# Binding an acidic helix on a response regulator domain

A phenylalanine sits on a helix of our target, an aromatic ring surrounded by acidic side chains. The target is a response regulatory domain-containing protein from Xanthomonadaceae, and facing it is a helical minibinder of 83 residues. Nothing here is measured: the structures and the effects on binding are all computational predictions.

Here is the target: MKPIRILLIEDNSTDAELIGFELEDAGIHCELVRVELRQELETALERHDWTLAICDSRLPGLGGEDAFALIRQTLPQLPVLFCTGGETDPESPLATTISQAHGHISKDCLSELVPAILKLRLF

And here is the starting binder: SSEEERRRLRELFRGLFERIYAAAWEEVQRRGISRTLRRRALEAYHNVRQAAIALLRERGLPEFERDVDEAARPYEERFAALQ

That ring is the target's Phe21. From the binder's second helix, Arg35, Arg38 and Arg39 lie against it while forming salt bridges to the target's acids: Arg35 to Glu24 and Asp25, Arg38 to Glu17, and Arg39 to Glu22 and Asp25. Next, binder Leu42 rests on target Thr14, Glu17 and Leu18, and binder His46 and Arg49 meet target Asp15. On the binder's third helix, Asp69 pairs with target Arg58, and Glu76 hydrogen-bonds to target Asn12.

A script chooses the substitutions. Each mutant is made from the best design so far, which we call the working design, and is compared with it.

## The Phe21 patch and the helices around it

We begin with Arg38→Lys + Arg39→Thr + Glu77→His, which, within the binding region, is predicted to strongly disfavor binding. The model can no longer place the binder with confidence, so we have only the old contacts to reason from. Both arginines cover target Phe21 and reach the acids beside it, whereas binder Glu77 just grazes target Ser13. Lysine keeps the charge but lacks the flat guanidinium group, and threonine is short and neutral. Those losses may explain the result, though we cannot separate the substitutions. We keep the starting design.

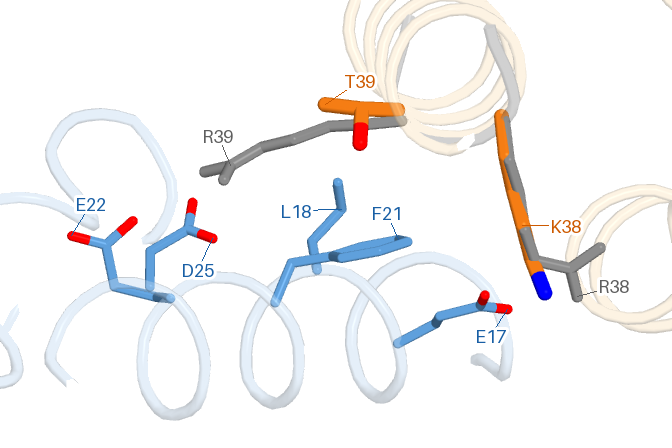
Arg39→Thr and Arg38→Lys, overlaid on the earlier pose near target Glu17, Leu18, Phe21, Glu22 and Asp25, with old side chains gray, new ones orange and target residues blue. Dashes in these pictures mark polar contacts in a single prediction; only those that persist from model to model count as bonds in the text.

Against the target, the Asp69→Thr + Arg73→Ala + Glu77→Trp mutant is predicted to perform far worse than the working design. No reliable complex emerges. Binder Arg73 has no lasting contact at this stage and Glu77 only a marginal one, so the clearest thing given up is the Asp69 salt bridge to target Arg58, which threonine cannot make. The bulky tryptophan could also contribute.

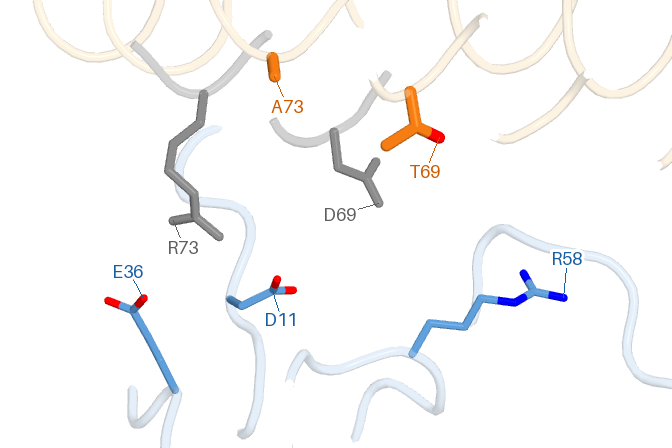
Asp69→Thr and Arg73→Ala, with target Asp11, Glu36 and Arg58.

Now take Leu42→Phe + Arg49→Met + Arg73→Ser; predicted binding is greatly diminished, and the binder's position becomes uncertain. Leu42 fits against target Thr14, Glu17 and Leu18, where a rigid ring may be too large. Meanwhile, methionine cannot reproduce Arg49's salt bridge to target Asp15 or donate its hydrogen bond to target Asn12. Either change could be responsible.

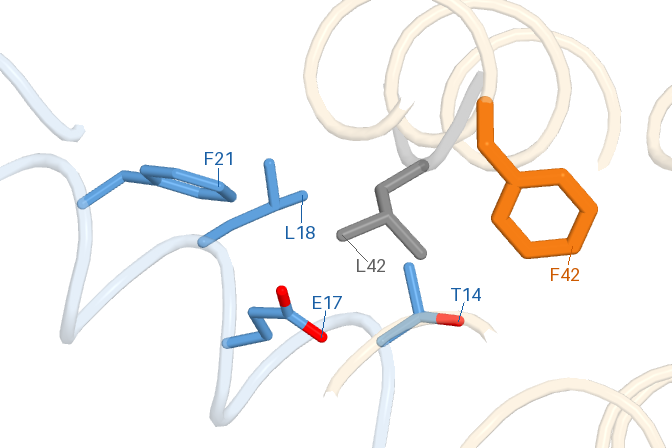
Leu42→Phe, overlaid on the earlier pose beside target Thr14, Glu17, Leu18 and Phe21.

The computed outcome of Leu9→Phe + Leu12→Glu + Thr36→Ser is a loss in engagement of the target. None of these binder positions holds a steady contact before or after, and binder Glu76 even gains a hydrogen bond to target Thr14. The contacts do not explain this one.

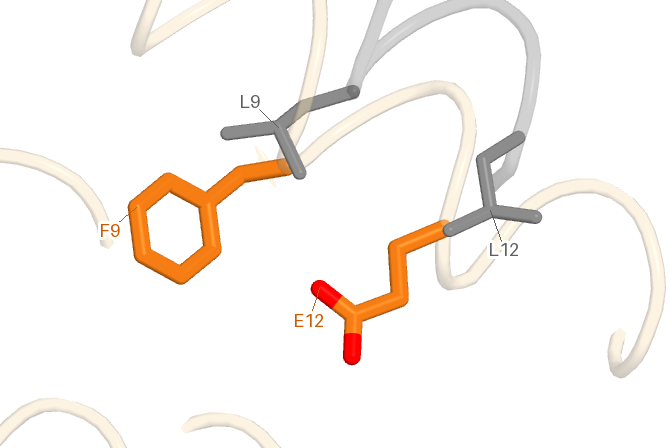
Leu9→Phe and Leu12→Glu, with no target residue close enough to draw.

Placing Arg38→Glu + Leu42→Thr + Glu76→Asn in the binding region is expected to disfavor binding heavily. We get no trustworthy arrangement to inspect, but the chemistry is suggestive. Binder Arg38 pairs with target Glu17, so a glutamate there would set acid against acid. Threonine offers less nonpolar surface than leucine, and asparagine may fall short of target Asn12 and Thr14, which Glu76 reaches.

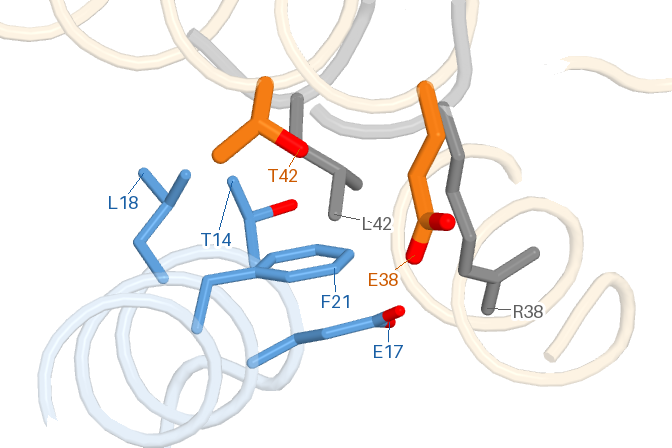
Leu42→Thr and Arg38→Glu, overlaid on the earlier pose with target Thr14, Glu17, Leu18 and Phe21.

The Leu42→Lys + Glu76→Asn + Ala80→Arg mutant performs far worse than the working design in the prediction, with no settled way of docking. Lysine would bring a charge to the spot where leucine lies against target Leu18, which may be costly even with target Glu17 nearby. But binder Glu76 is shortened again, and Ala80, which only brushes target Ser13, grows much larger, so the cause stays open.

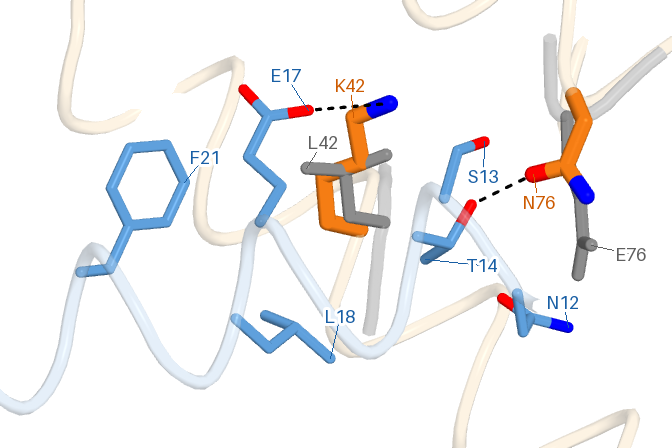
Leu42→Lys and Glu76→Asn, with target Asn12, Ser13, Thr14, Glu17, Leu18 and Phe21.

With Ser1→Gln + Arg35→Tyr + Asp69→Glu, modelled binding is sharply diminished, and the complex is poorly defined. Binder Ser1 has no regular partner to lose. Tyrosine could in principle lie against target Phe21, but it cannot replace Arg35's charge pairing with target Glu24 and Asp25. Glutamate at 69 retains the charge that suits target Arg58, although its extra length might matter.

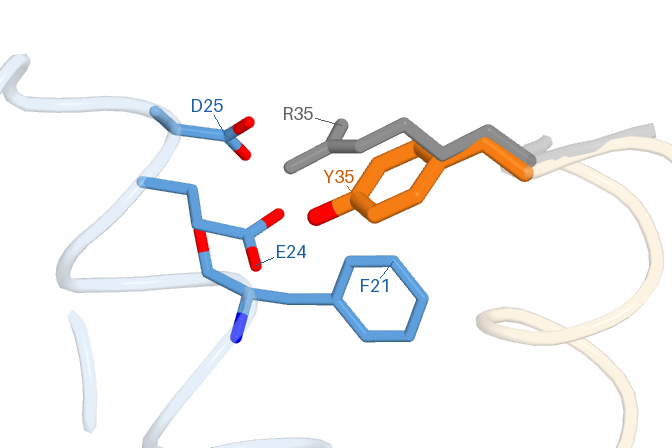
Arg35→Tyr, overlaid on the earlier pose near target Phe21, Glu24 and Asp25.

For Arg39→Val + Asp69→Tyr, the predicted outcome is a large loss. Again the model cannot position the binder reliably. Each substitution removes a paired charge, one facing target Glu22 and Asp25 and the other facing target Arg58, which plausibly loosens separate parts of the interface together. The starting sequence is still our working design.

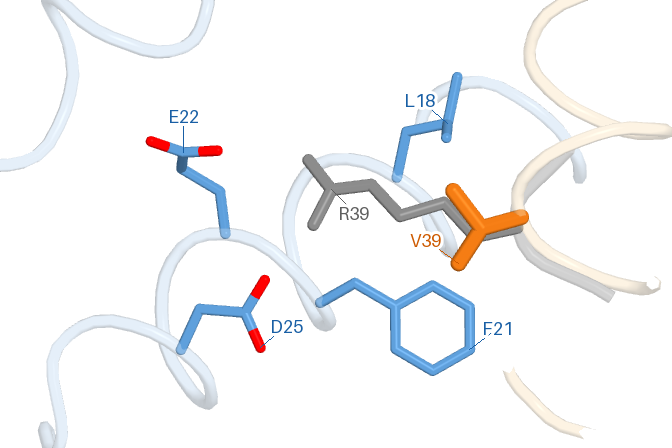
Arg39→Val, with target Leu18, Phe21, Glu22 and Asp25.

## Along the second helix, between target Asp108 and Phe21

Leu12→Glu + Tyr45→Phe + Gln50→Arg, partly within the binding region, is predicted to favor binding. Binder Gln50 only skims target Gly85, Gly86 and Asp108. The arginine that replaces it lies against Gly85, hydrogen-bonds to its backbone and forms a salt bridge with Asp108. A long, positive hydrogen-bond donor suits this corner, where glycine leaves the backbone accessible near an acid.

Binder Phe45, like the tyrosine before it, hardly reaches target Thr14, and position 12 stays out of steady contact. Binder Glu76 trades its packing against Thr14 for a hydrogen bond. Arg50 is a plausible explanation, but it is not tested alone. All three substitutions enter the working design.

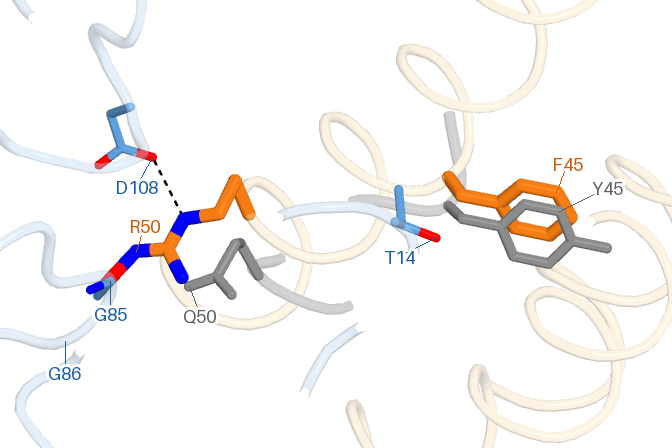
Gln50→Arg and Tyr45→Phe, with target Thr14, Gly85, Gly86 and Asp108.

Against the target, Arg35→Asn + Arg39→Ala + Glu43→Trp is computed to perform far worse than this new working design. No dependable bound structure results. Short, neutral residues replace arginines that cover target Phe21 and pair with Glu22, Glu24 and Asp25. Whatever tryptophan might offer target Leu18, which binder Glu43 now touches only lightly, it apparently does not compensate.

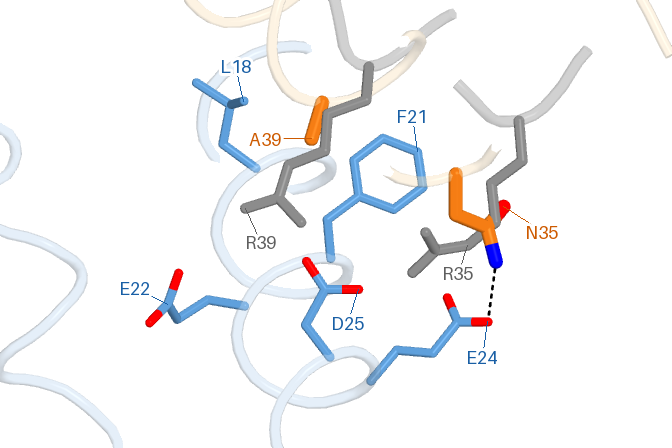
Arg39→Ala and Arg35→Asn, with target Leu18, Phe21, Glu22, Glu24 and Asp25.

Now take Val48→Ala + Leu55→Tyr; predicted binding is enhanced. Both positions belong to the binder's second helix, yet neither makes steady contact with the target in either form. Perhaps they change how that helix sits within the binder, but the contacts give no answer. We carry both forward.

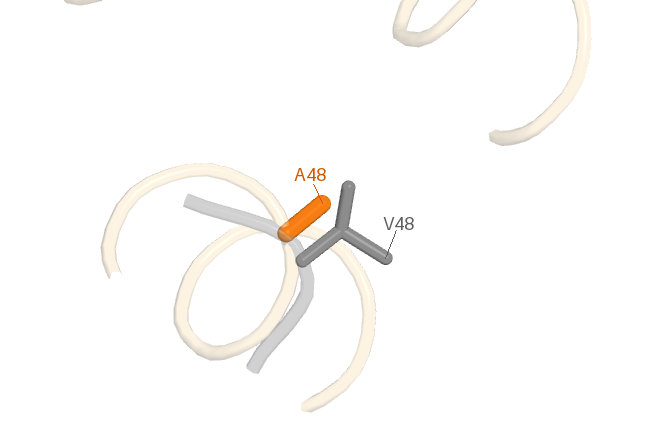
Val48→Ala, with no target residue near enough to show.

The modelled outcome of Arg39→Ser + Leu42→Thr + Arg66→Lys is a steep loss of engagement, leaving the binder without a clear placement. Binder Arg66 merely grazes target Pro60, and lysine is a mild replacement. More likely causes are the removal of Arg39's reach to target Phe21, Glu22 and Asp25, and the smaller, more polar side chain facing target Leu18.

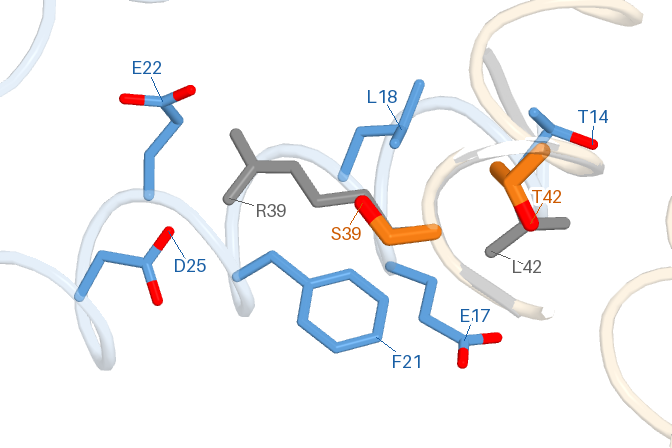
Leu42→Thr and Arg39→Ser, overlaid on the earlier pose with target Thr14, Glu17, Leu18, Phe21, Glu22 and Asp25.

## The rim of the interface and the scaffold behind it

Phe17→Met + Thr36→Glu + Tyr75→Gln in the binder is predicted to strongly disfavor binding. These positions have no persistent target contacts, old or new. Elsewhere, binder Leu42 actually gains packing against target Phe21, as does binder Arg50 against target Asp108. So the contacts do not account for the loss, though removing aromatic side chains might weaken the binder's own fold.

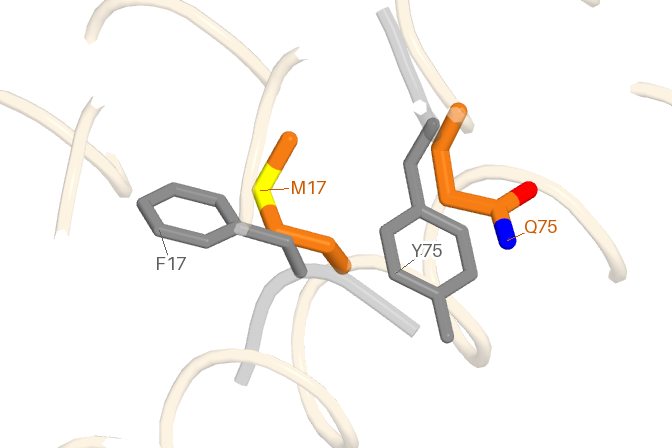
Phe17→Met and Tyr75→Gln, with no target residue within drawing range.

The Arg57→Gln + Arg73→Tyr mutant is expected to perform far worse than the working design. By now binder Arg73 forms a salt bridge with target Asp11, and tyrosine holds no contact in its place. Glutamine at 57 gives up a faint touch on the target's loop from Gly85 to Glu87. The effect also spreads: binder Arg49 loses its bonds to target Asn12 and Asp15, although Arg50 gains packing against target Asp108. Charges at the rim may therefore help keep the center aligned.

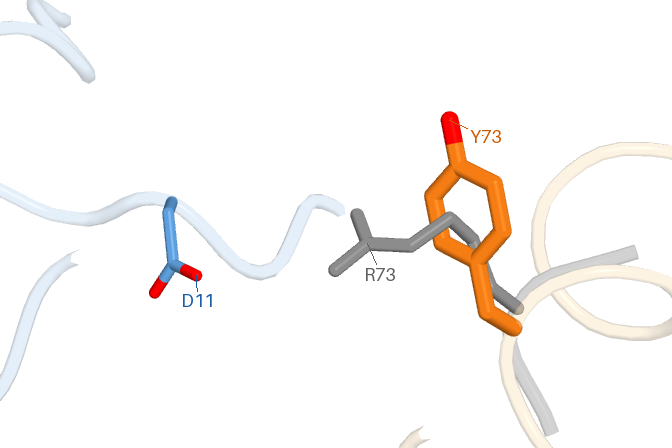
Arg73→Tyr, with target Asp11.

With Arg14→Ala + Ile33→Ala + Ala44→Val, computed binding is greatly diminished, and the model finds no convincing complex. These residues lie in the binder's first helix, a loop and the second helix, respectively. None steadily touches the target in the working design, so their contacts offer no explanation.

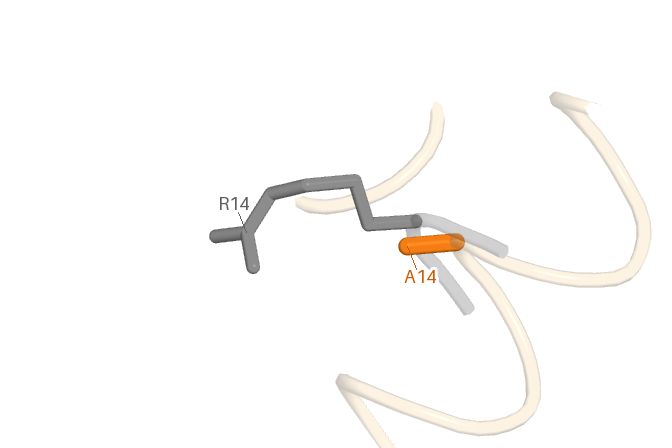
Arg14→Ala, with no target residue close enough to draw.

For Gly15→Ala + Ile33→Ala + Ala44→Val, the predicted outcome is essentially no change. All three binder positions remain without steady target contact. Notice that the substitutions at 33 and 44 are shared with the previous mutant. That points toward Arg14→Ala as the trouble there, unless Gly15→Ala compensates for something here. The working design stays as it is.

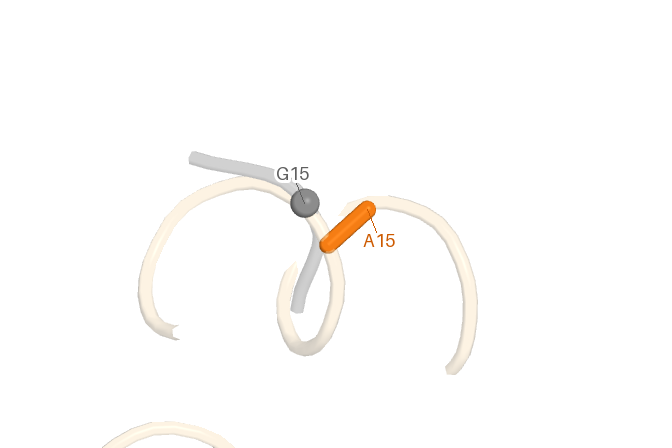
Gly15→Ala, with no target residue near enough to show.

Glu5→Ala + Arg19→Glu, in the binder's first helix, has a roughly neutral predicted influence on binding. Neither position engages the target before or after, which may be why changing their charges matters so little. We do not carry them forward.

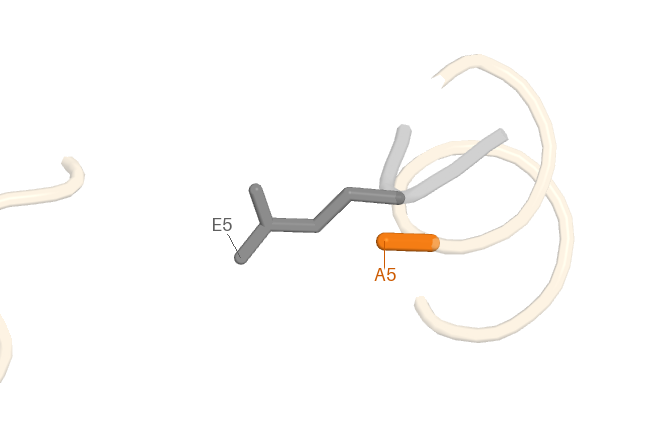
Glu5→Ala, with no target residue within drawing range.

## The helix facing Glu17 and its surroundings

Against the target, Arg38→Met + Arg66→Glu is predicted to perform far worse than the working design. Its bound position is unresolved. In the working design, binder Arg38 both lies along target Glu17 and pairs with its charge, and methionine could imitate only the packing. Reversing the charge at 66, near target Pro60, also makes the binder more negative toward an acidic site. Both could contribute.

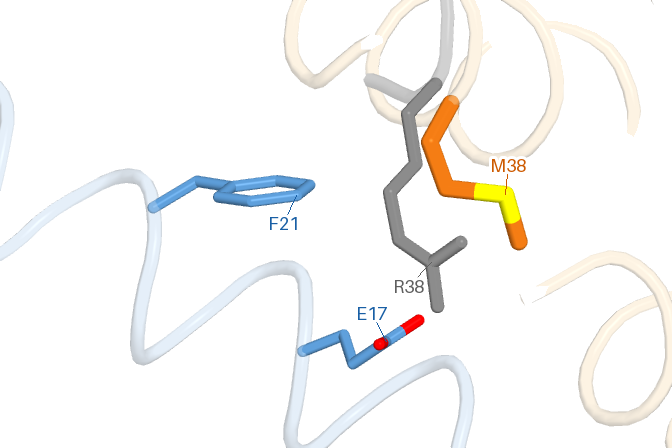
Arg38→Met, with target Glu17 and Phe21.

With Ala41→Ile + Pro62→Gly + Glu63→Met, modelled binding is enhanced. None of these binder residues makes a lasting target contact, before or after. Isoleucine might firm up the packing beside binder Leu42, and the loop substitutions might let the third helix settle differently, but the contacts cannot tell us. All three are kept.

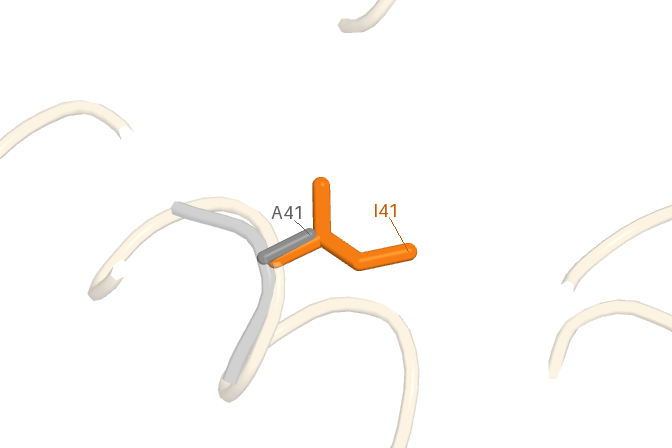
Ala41→Ile, with no target residue close enough to draw.

## The interface as a whole

That mutant is the best design overall, and it is predicted to be far better than the start. It carries Leu12→Glu + Ala41→Ile + Tyr45→Phe + Val48→Ala + Gln50→Arg + Leu55→Tyr + Pro62→Gly + Glu63→Met.

Here is its sequence: SSEEERRRLREEFRGLFERIYAAAWEEVQRRGISRTLRRRILEAFHNARRAAIAYLRERGLGMFERDVDEAARPYEERFAALQ

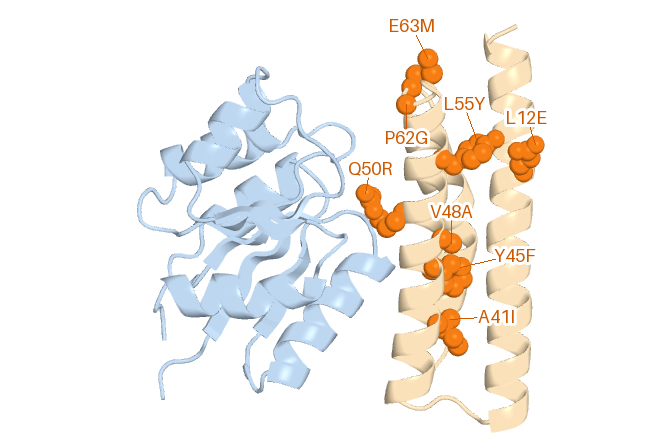
The whole final complex, with the target pale blue, the binder pale orange and the side chains that differ from the start as orange spheres.

So what does this target want? Because substitutions always come in groups, our reading of any single position is an inference. The predictions favor long, positive side chains along the binder's second helix: arginines at 35, 38 and 39 for the acids around target Phe21, at 49 for target Asn12 and Asp15, and at 50 for target Gly85 and Asp108. Between them, they favor a medium-sized nonpolar residue, Leu42, against target Thr14, Glu17, Leu18 and Phe21. Binder Glu43 also rests on Leu18. Binder His46, which is never varied, hydrogen-bonds to target Asp15 and the backbone of Lys107.

On the third helix, the favored design presents acids, with Glu65 and Asp69 pairing with target Arg58, and Glu76 hydrogen-bonding to target Asn12 and Thr14.

The predictions argue against shortening, neutralizing or reversing the interface arginines, against an aromatic, polar or charged residue at binder position 42, and against giving up the acids at 69 and 76. They also suggest care with the scaffold, since substitutions that make no steady contact with the target can move predicted binding in either direction.